# Shaping a minibinder against a dirigent protein

A tyrosine on one of the target's strands marks this binding site. Around it lie glutamine, alanine and arginine side chains, a loop carrying asparagines and another with a run of leucines. The target is a dirigent protein from flowering plants (Mesangiospermae), or possibly one domain of it.

Target sequence: MKKSFCNVFFLVAFCFILSHARKIKPEKPCKHLTVFYHDIIFNGTNTANATSAATANPTQLGNTNFGMLVVFDDPITKDRLLLSPPIARAQGFYFYDMKDTYNAWFAYTLIFNSTEHKGTINIMGADMMMEETRDLSVVGGTGDFFMARGVATFRTDTQQGTAYFRLQMDIKLYECY

Starting binder sequence: QFFPFFGGKNNREYLKKLVESFEEDFKDMNDKQVARFLRVIFGDAITEKQIEIIIEIVKELRK

The 63-residue binder meets the site with two helices. Helix 1 reaches the target's Q160, R166 and that tyrosine, Y164, while helix 2 lies against the target's N46, N49, L82, L83, A163 and Y164.

The structures and the effects on binding are all computational predictions, not measured in any experiment. Each mutant is made from and compared with the working design, the best one so far.

## 1. F3K, F42W and G43Y

The binder's F42, in helix 2, rests on target A163. Just after it, loop residue G43 grazes target N46, while F3, near the start of the binder, has no steady partner.

The mutant ranks worse and is set aside. It cannot be placed reliably on the target. Added bulk at the end of helix 2 may be responsible, though the swaps cannot be judged separately.

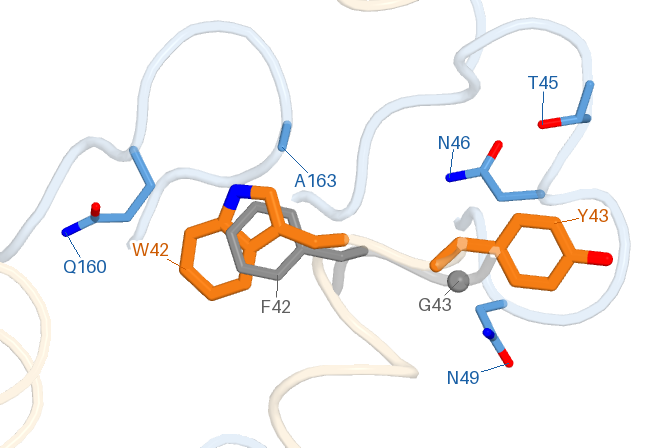
F42W and G43Y near target N46, Q160 and A163, with old side chains in gray, new ones in orange and target residues in blue. Dashes in these pictures mark polar contacts in a single prediction; the text counts only contacts that most of the models share.

## 2. S21R, F37D and G43Y

In helix 1, S21 hydrogen-bonds to target Q160. In helix 2, F37 lies against target L82, and beyond it G43 brushes target N46.

This is a far poorer predicted binder, with no dependable bound model. A charged aspartate would plausibly suit leucine badly, but either of the larger replacements could also interfere.

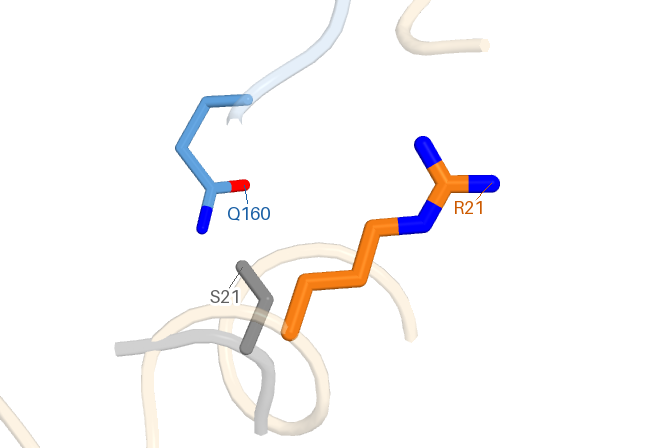
S21R beside target Q160.

## 3. D25Q, I41T and G43E

D25 in helix 1 forms a salt bridge with target R166. I41 in helix 2 presses on target Y164, and its backbone hydrogen-bonds to target N46, which the binder's G43 skims.

The result ranks far worse, and its position on the target is uncertain. Likely costs include the lost charge at 25 and the reduced hydrophobic surface at 41.

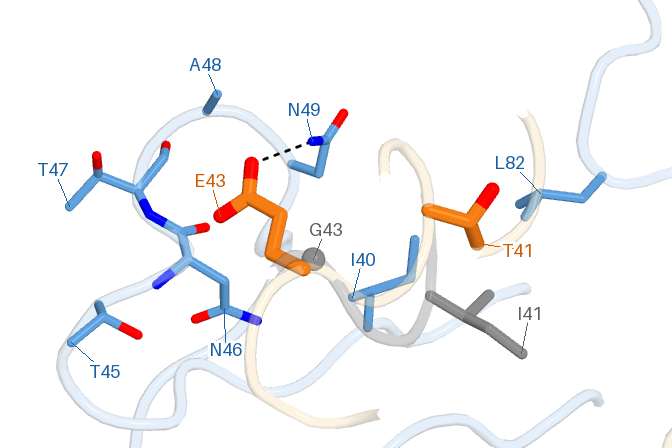
I41T and G43E among target I40, N46, N49 and L82.

## 4. F2H, F22W and D28E

F22 in helix 1 sits against target Q160 and Y164. Loop residue F2 only brushes target N43, and the binder's D28, in helix 1, has no lasting contact.

The mutant is a better predicted binder and becomes the working design, carrying all three swaps forward. W22 keeps the old partners and also packs against and hydrogen-bonds to target T158. E28 grazes target L81, H2 has no steady partner, and I41 gains packing on target L82. Tryptophan's larger ring and hydrogen-bond donor offer a plausible explanation, although that swap is not tested alone.

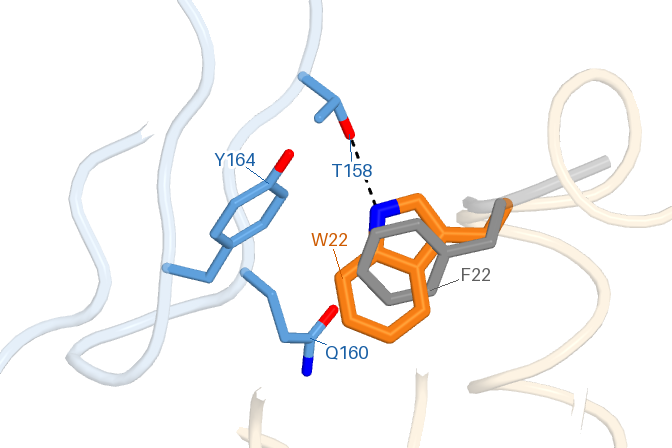
F22W with target T158, Q160 and Y164.

## 5. F37Q, V40M and A45Y

F37 leans on target L82. The binder's V40, in helix 2, touches target N49 and hydrogen-bonds through its backbone to target N46. The binder's loop residue A45 has no stable contact.

The ranking is about the same, so the working design stays. M40 extends to target I40 and L82, Q37 meets target L82 and L83, Y45 rests on target N43, and E24 forms a salt bridge with target R80. Losses may offset these gains: W22 gives up its hydrogen bond to target T158, and L18 its packing on target Q160.

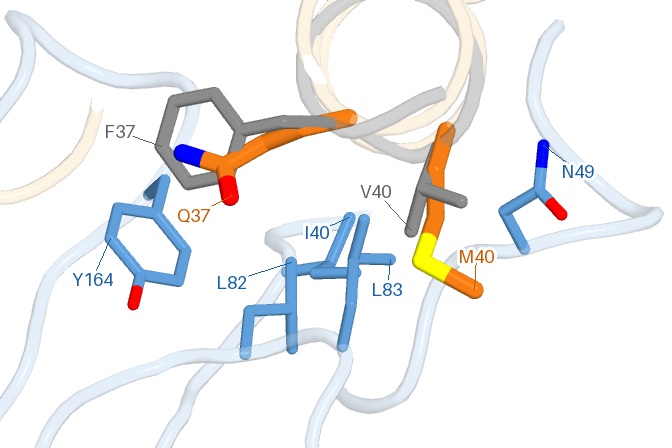
V40M and F37Q facing target I40, N49, L82 and L83.

## 6. E28P, Q33T and F42K

E28 lightly touches target L81, and Q33, in helix 2, does the same to target L83. In the working design, F42 covers target Q160 and A163.

Together these swaps rank far worse. T33 keeps its faint contact, P28 has no steady one, and K42 only skims target N46 and A163. Losing the ring probably hurts, and proline may also strain helix 1.

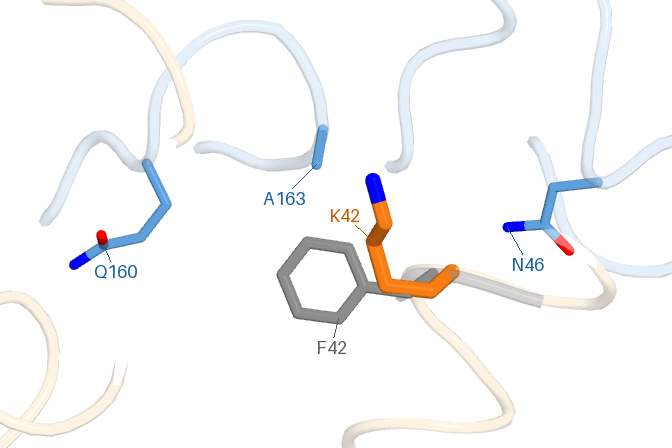
F42K near target N46, Q160 and A163.

## 7. L18E, E28L and V40Y

L18 in helix 1 lies against target Q160, E28 brushes target L81, and V40 engages target N46 and N49.

The outcome is a poorer predicted binder. Yet Y40 spreads across target I40, N49, L82 and L83, and L28 settles on target L81. Meanwhile E18 hardly reaches target Q160, and the binder's F42 stops packing there. Extra contact on one side of the site apparently need not repay losses on the other.

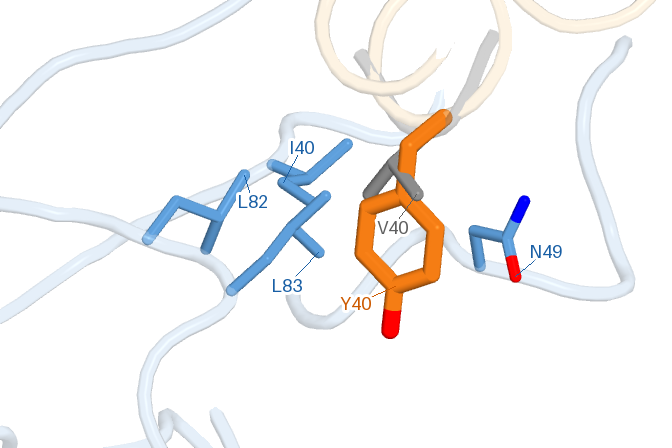
V40Y with target I40, N49, L82 and L83.

## 8. F3L, F37Y and G43L

F3 has no regular partner, F37 contacts target L82, and G43 just reaches target N46.

This mutant ranks far worse and yields no trustworthy complex. Like the earlier mutants that could not be placed, it replaces G43. Glycine can adopt backbone angles that other residues resist, which the turn out of helix 2 may require.

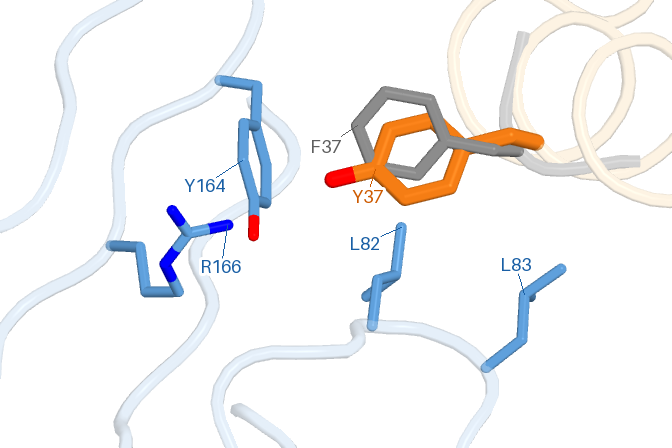
F37Y amid target L82, L83, Y164 and R166.

## 9. Q1N, R36M and G43L

R36 in helix 2 lies along target L83. The binder's terminal Q1 makes no steady contact, and its G43 grazes target N46.

A far poorer predicted binder results, again without a reliable placement. G43L gives the same outcome with different companions, which strengthens the suspicion that the glycine matters.

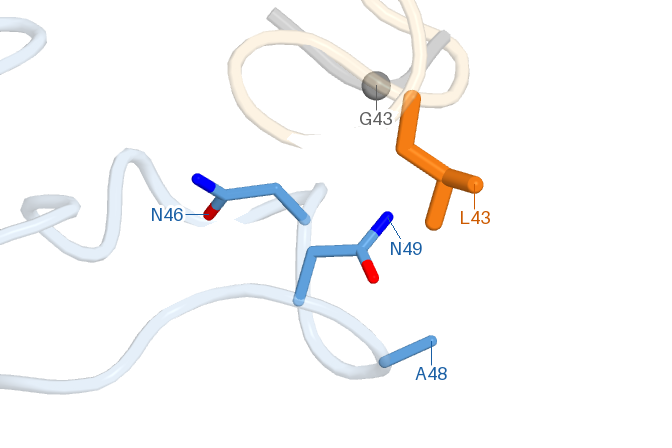
G43L beside target N46, A48 and N49.

## 10. Q33N, F37W and F42M

All three swaps fall in helix 2, where Q33 skims target L83, F37 meets target L82, and F42 rests on target Q160 and A163.

The combination ranks worse. N33 packs against target L83 and W37 adds target Y164, but M42 makes only glancing contacts, I41 leaves target L82 and L18 leaves target Q160. Flexible methionine may be a weak substitute for a flat ring, even though both are hydrophobic.

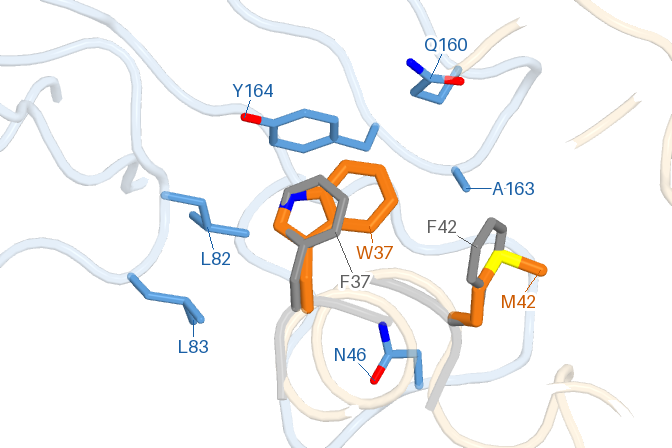
F37W and F42M with target L82, Q160, A163 and Y164.

## 11. F3Y, R36K and V40L

F3 lacks a stable contact, R36 leans on target L83, and V40 sits by target N46 and N49.

Predicted binding is essentially unchanged, and the swaps are not kept. K36 still meets target L83, Y3 grazes target Q160 and G161, and L40 adds packing on target I40 and L82 and a backbone hydrogen bond to target N49. Packing lost at target T158 and Q160 may cancel the benefit.

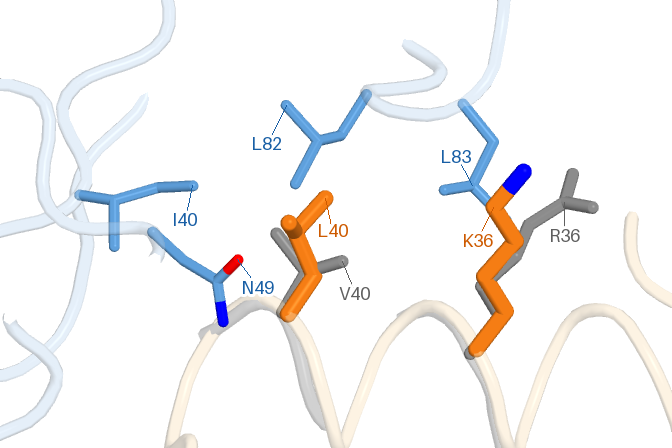
V40L and R36K near target I40, N49, L82 and L83.

## 12. R39L, V40F and I41V

These helix 2 neighbors all form backbone hydrogen bonds: R39 to target N49, V40 and I41 to target N46. I41 also packs against target L82 and Y164.

The mutant ranks far worse, and the binder shifts on the target. F40 packs broadly, but the backbone bonds from 39 and 40 vanish, and V41 keeps its bond while losing its packing. A bulky ring beside a shortened side chain may unseat the helix.

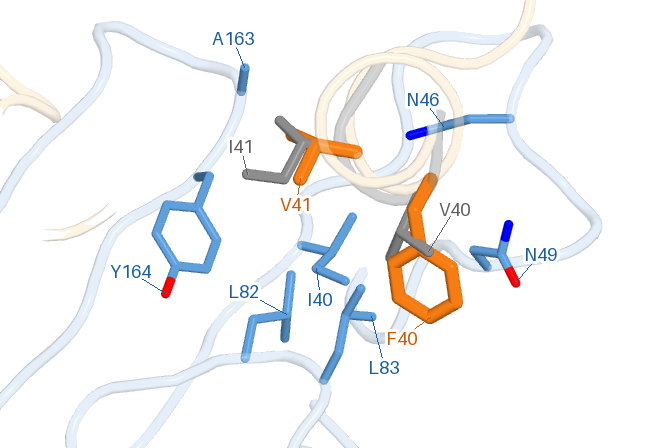
V40F and I41V among target I40, N46, N49, L82 and Y164.

## 13. L18S, D25P and E28I

Along helix 1, L18 contacts target Q160, D25 pairs with target R166, and E28 brushes target L81.

This is a far poorer predicted binder whose contacts cannot be read reliably. Proline cannot form the salt bridge and lacks the backbone NH that a helix uses, so it may damage both interface and fold.

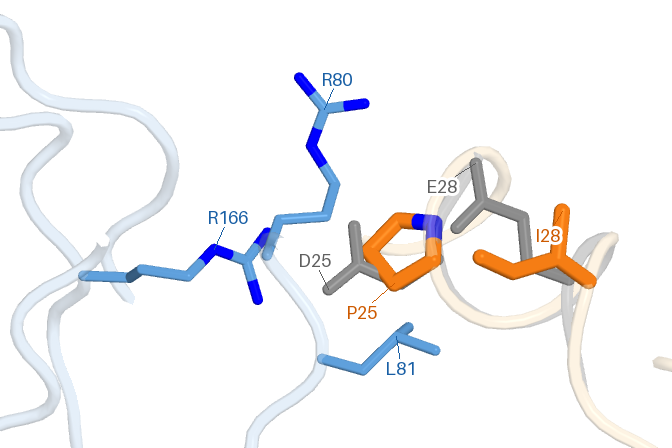
D25P and E28I, laid onto the earlier design's pose, near target R80, L81 and R166.

## 14. D25G, R39M and G43P

D25 supplies the charge opposite target R166, the backbone of R39 bonds to target N49, and G43 skims target N46.

The ranking is far worse, and no convincing bound arrangement emerges. Removing the aspartate and stiffening the glycine turn are both plausible causes, and this mutant cannot separate them.

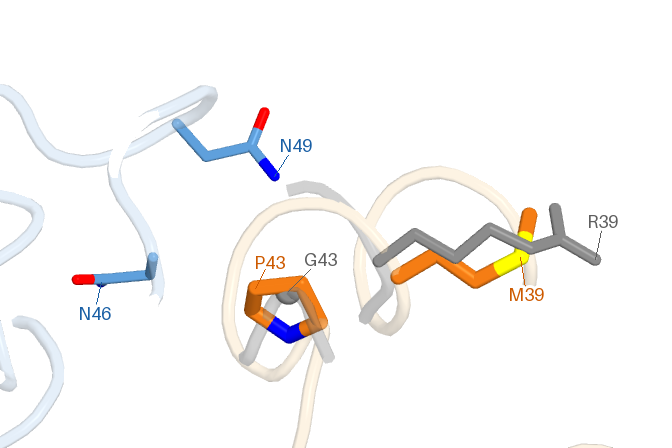
G43P and R39M beside target N46 and N49.

## 15. S21N, I41L and F42S

In the working design, S21 lightly touches target T158 and Q160. I41 lies on target L82 and Y164, and F42 on target Q160 and A163.

These swaps make a poorer predicted binder. L41 trades target L82 for target I40, N21 grazes target Q160, and S42 merely brushes target N46. W22 also loses its hold on target T158. Serine is probably too small to stand in for the ring.

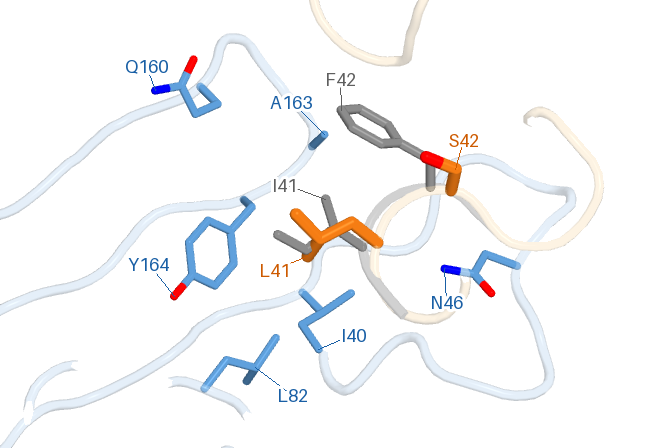
I41L and F42S with target I40, N46, L82, A163 and Y164.

## 16. F5W, L18D and I41T

Loop residue F5 has no steady partner. L18 meets target Q160, while I41 packs against target L82 and Y164 and bonds to target N46.

The mutant ranks far worse and cannot be positioned with confidence. Both mutants containing I41T fare this way, consistent with a need for hydrophobic bulk there, though aspartate at 18 could also destabilize helix 1.

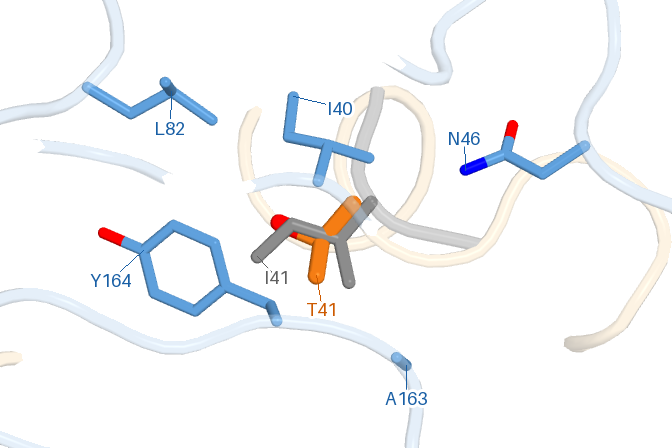
I41T near target I40, N46, L82 and Y164.

## 17. F37Q, V40M and F42Y

F37 rests on target L82, V40 engages target N46 and N49, and F42 covers target Q160 and A163.

The result is a far better predicted binder, and all three swaps enter the working design. M40 packs against target I40, N49 and L82, with backbone hydrogen bonds to both N46 and N49. Y42 stays on target A163, and Q37 only skims target L82 and L83. W22 and the backbone of S21 gain hydrogen bonds to target Q160, although W22 leaves target T158 and L18 leaves target Q160.

Mutant 5 also carries F37Q and V40M without improving, so the difference lies in adding F42Y, omitting A45Y, or both. Y42 shows no new hydrogen bond, so its own contacts do not explain the size of the gain.

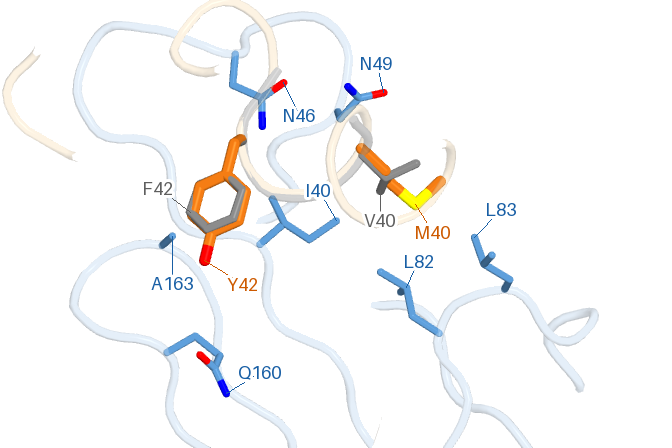
V40M and F42Y among target I40, N46, N49, L82 and A163.

## 18. E24D, R36E and Y42V

E24 in helix 1 shares a backbone hydrogen bond with target R80. R36 lies along target L83, and Y42 on target A163.

Against the new working design, this mutant ranks worse. The binder shifts: E36 still meets target L83, but D24 loses its contact and V42 only grazes target N46. Hydrogen bonds to target Q160 pass from the binder's S21 and W22 to its D25 and Q37. The ring at 42 may help hold the binder's orientation.

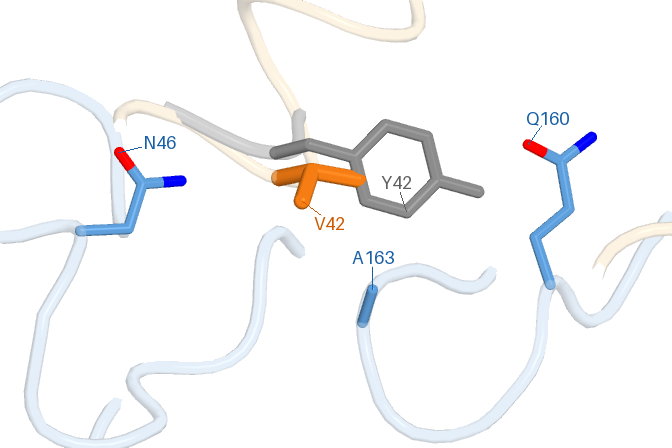
Y42V beside target N46, Q160 and A163.

## What this target wants from a binder

The best design overall is mutant 17, which carries F2H, F22W, D28E, F37Q, V40M and F42Y. It ranks far better than the start, and its interface is predicted with confidence.

Final sequence: QHFPFFGGKNNREYLKKLVESWEEDFKEMNDKQVARQLRMIYGDAITEKQIEIIIEIVKELRK

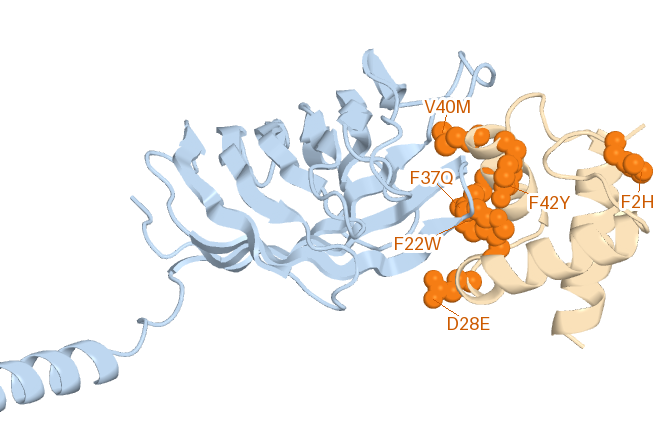
The whole final complex, with the target in pale blue, the binder in pale orange and side chains that differ from the start as orange spheres.

On helix 1, the predictions favor tryptophan at 22 against target Q160 and Y164, a small polar serine at 21 bonding to target Q160, and aspartate at 25 between target R80 and R166.

On helix 2, they favor isoleucine at 41 against target I40, L82, A163 and Y164, and a single aromatic ring at 42, with tyrosine in the best design. Position 40 accommodates methionine or leucine while keeping backbone bonds to the target's asparagine loop. Q33 and R36 lie along target L83, and position 37 need not be aromatic.

The predictions disfavor replacing the binder's G43 or D25, shrinking its I41, removing the ring at 42, adding a ring at 40, making 18 polar, or putting proline in helix 1. Because the swaps come in groups, these preferences are inferences, firmest where the same pattern recurs with different companions.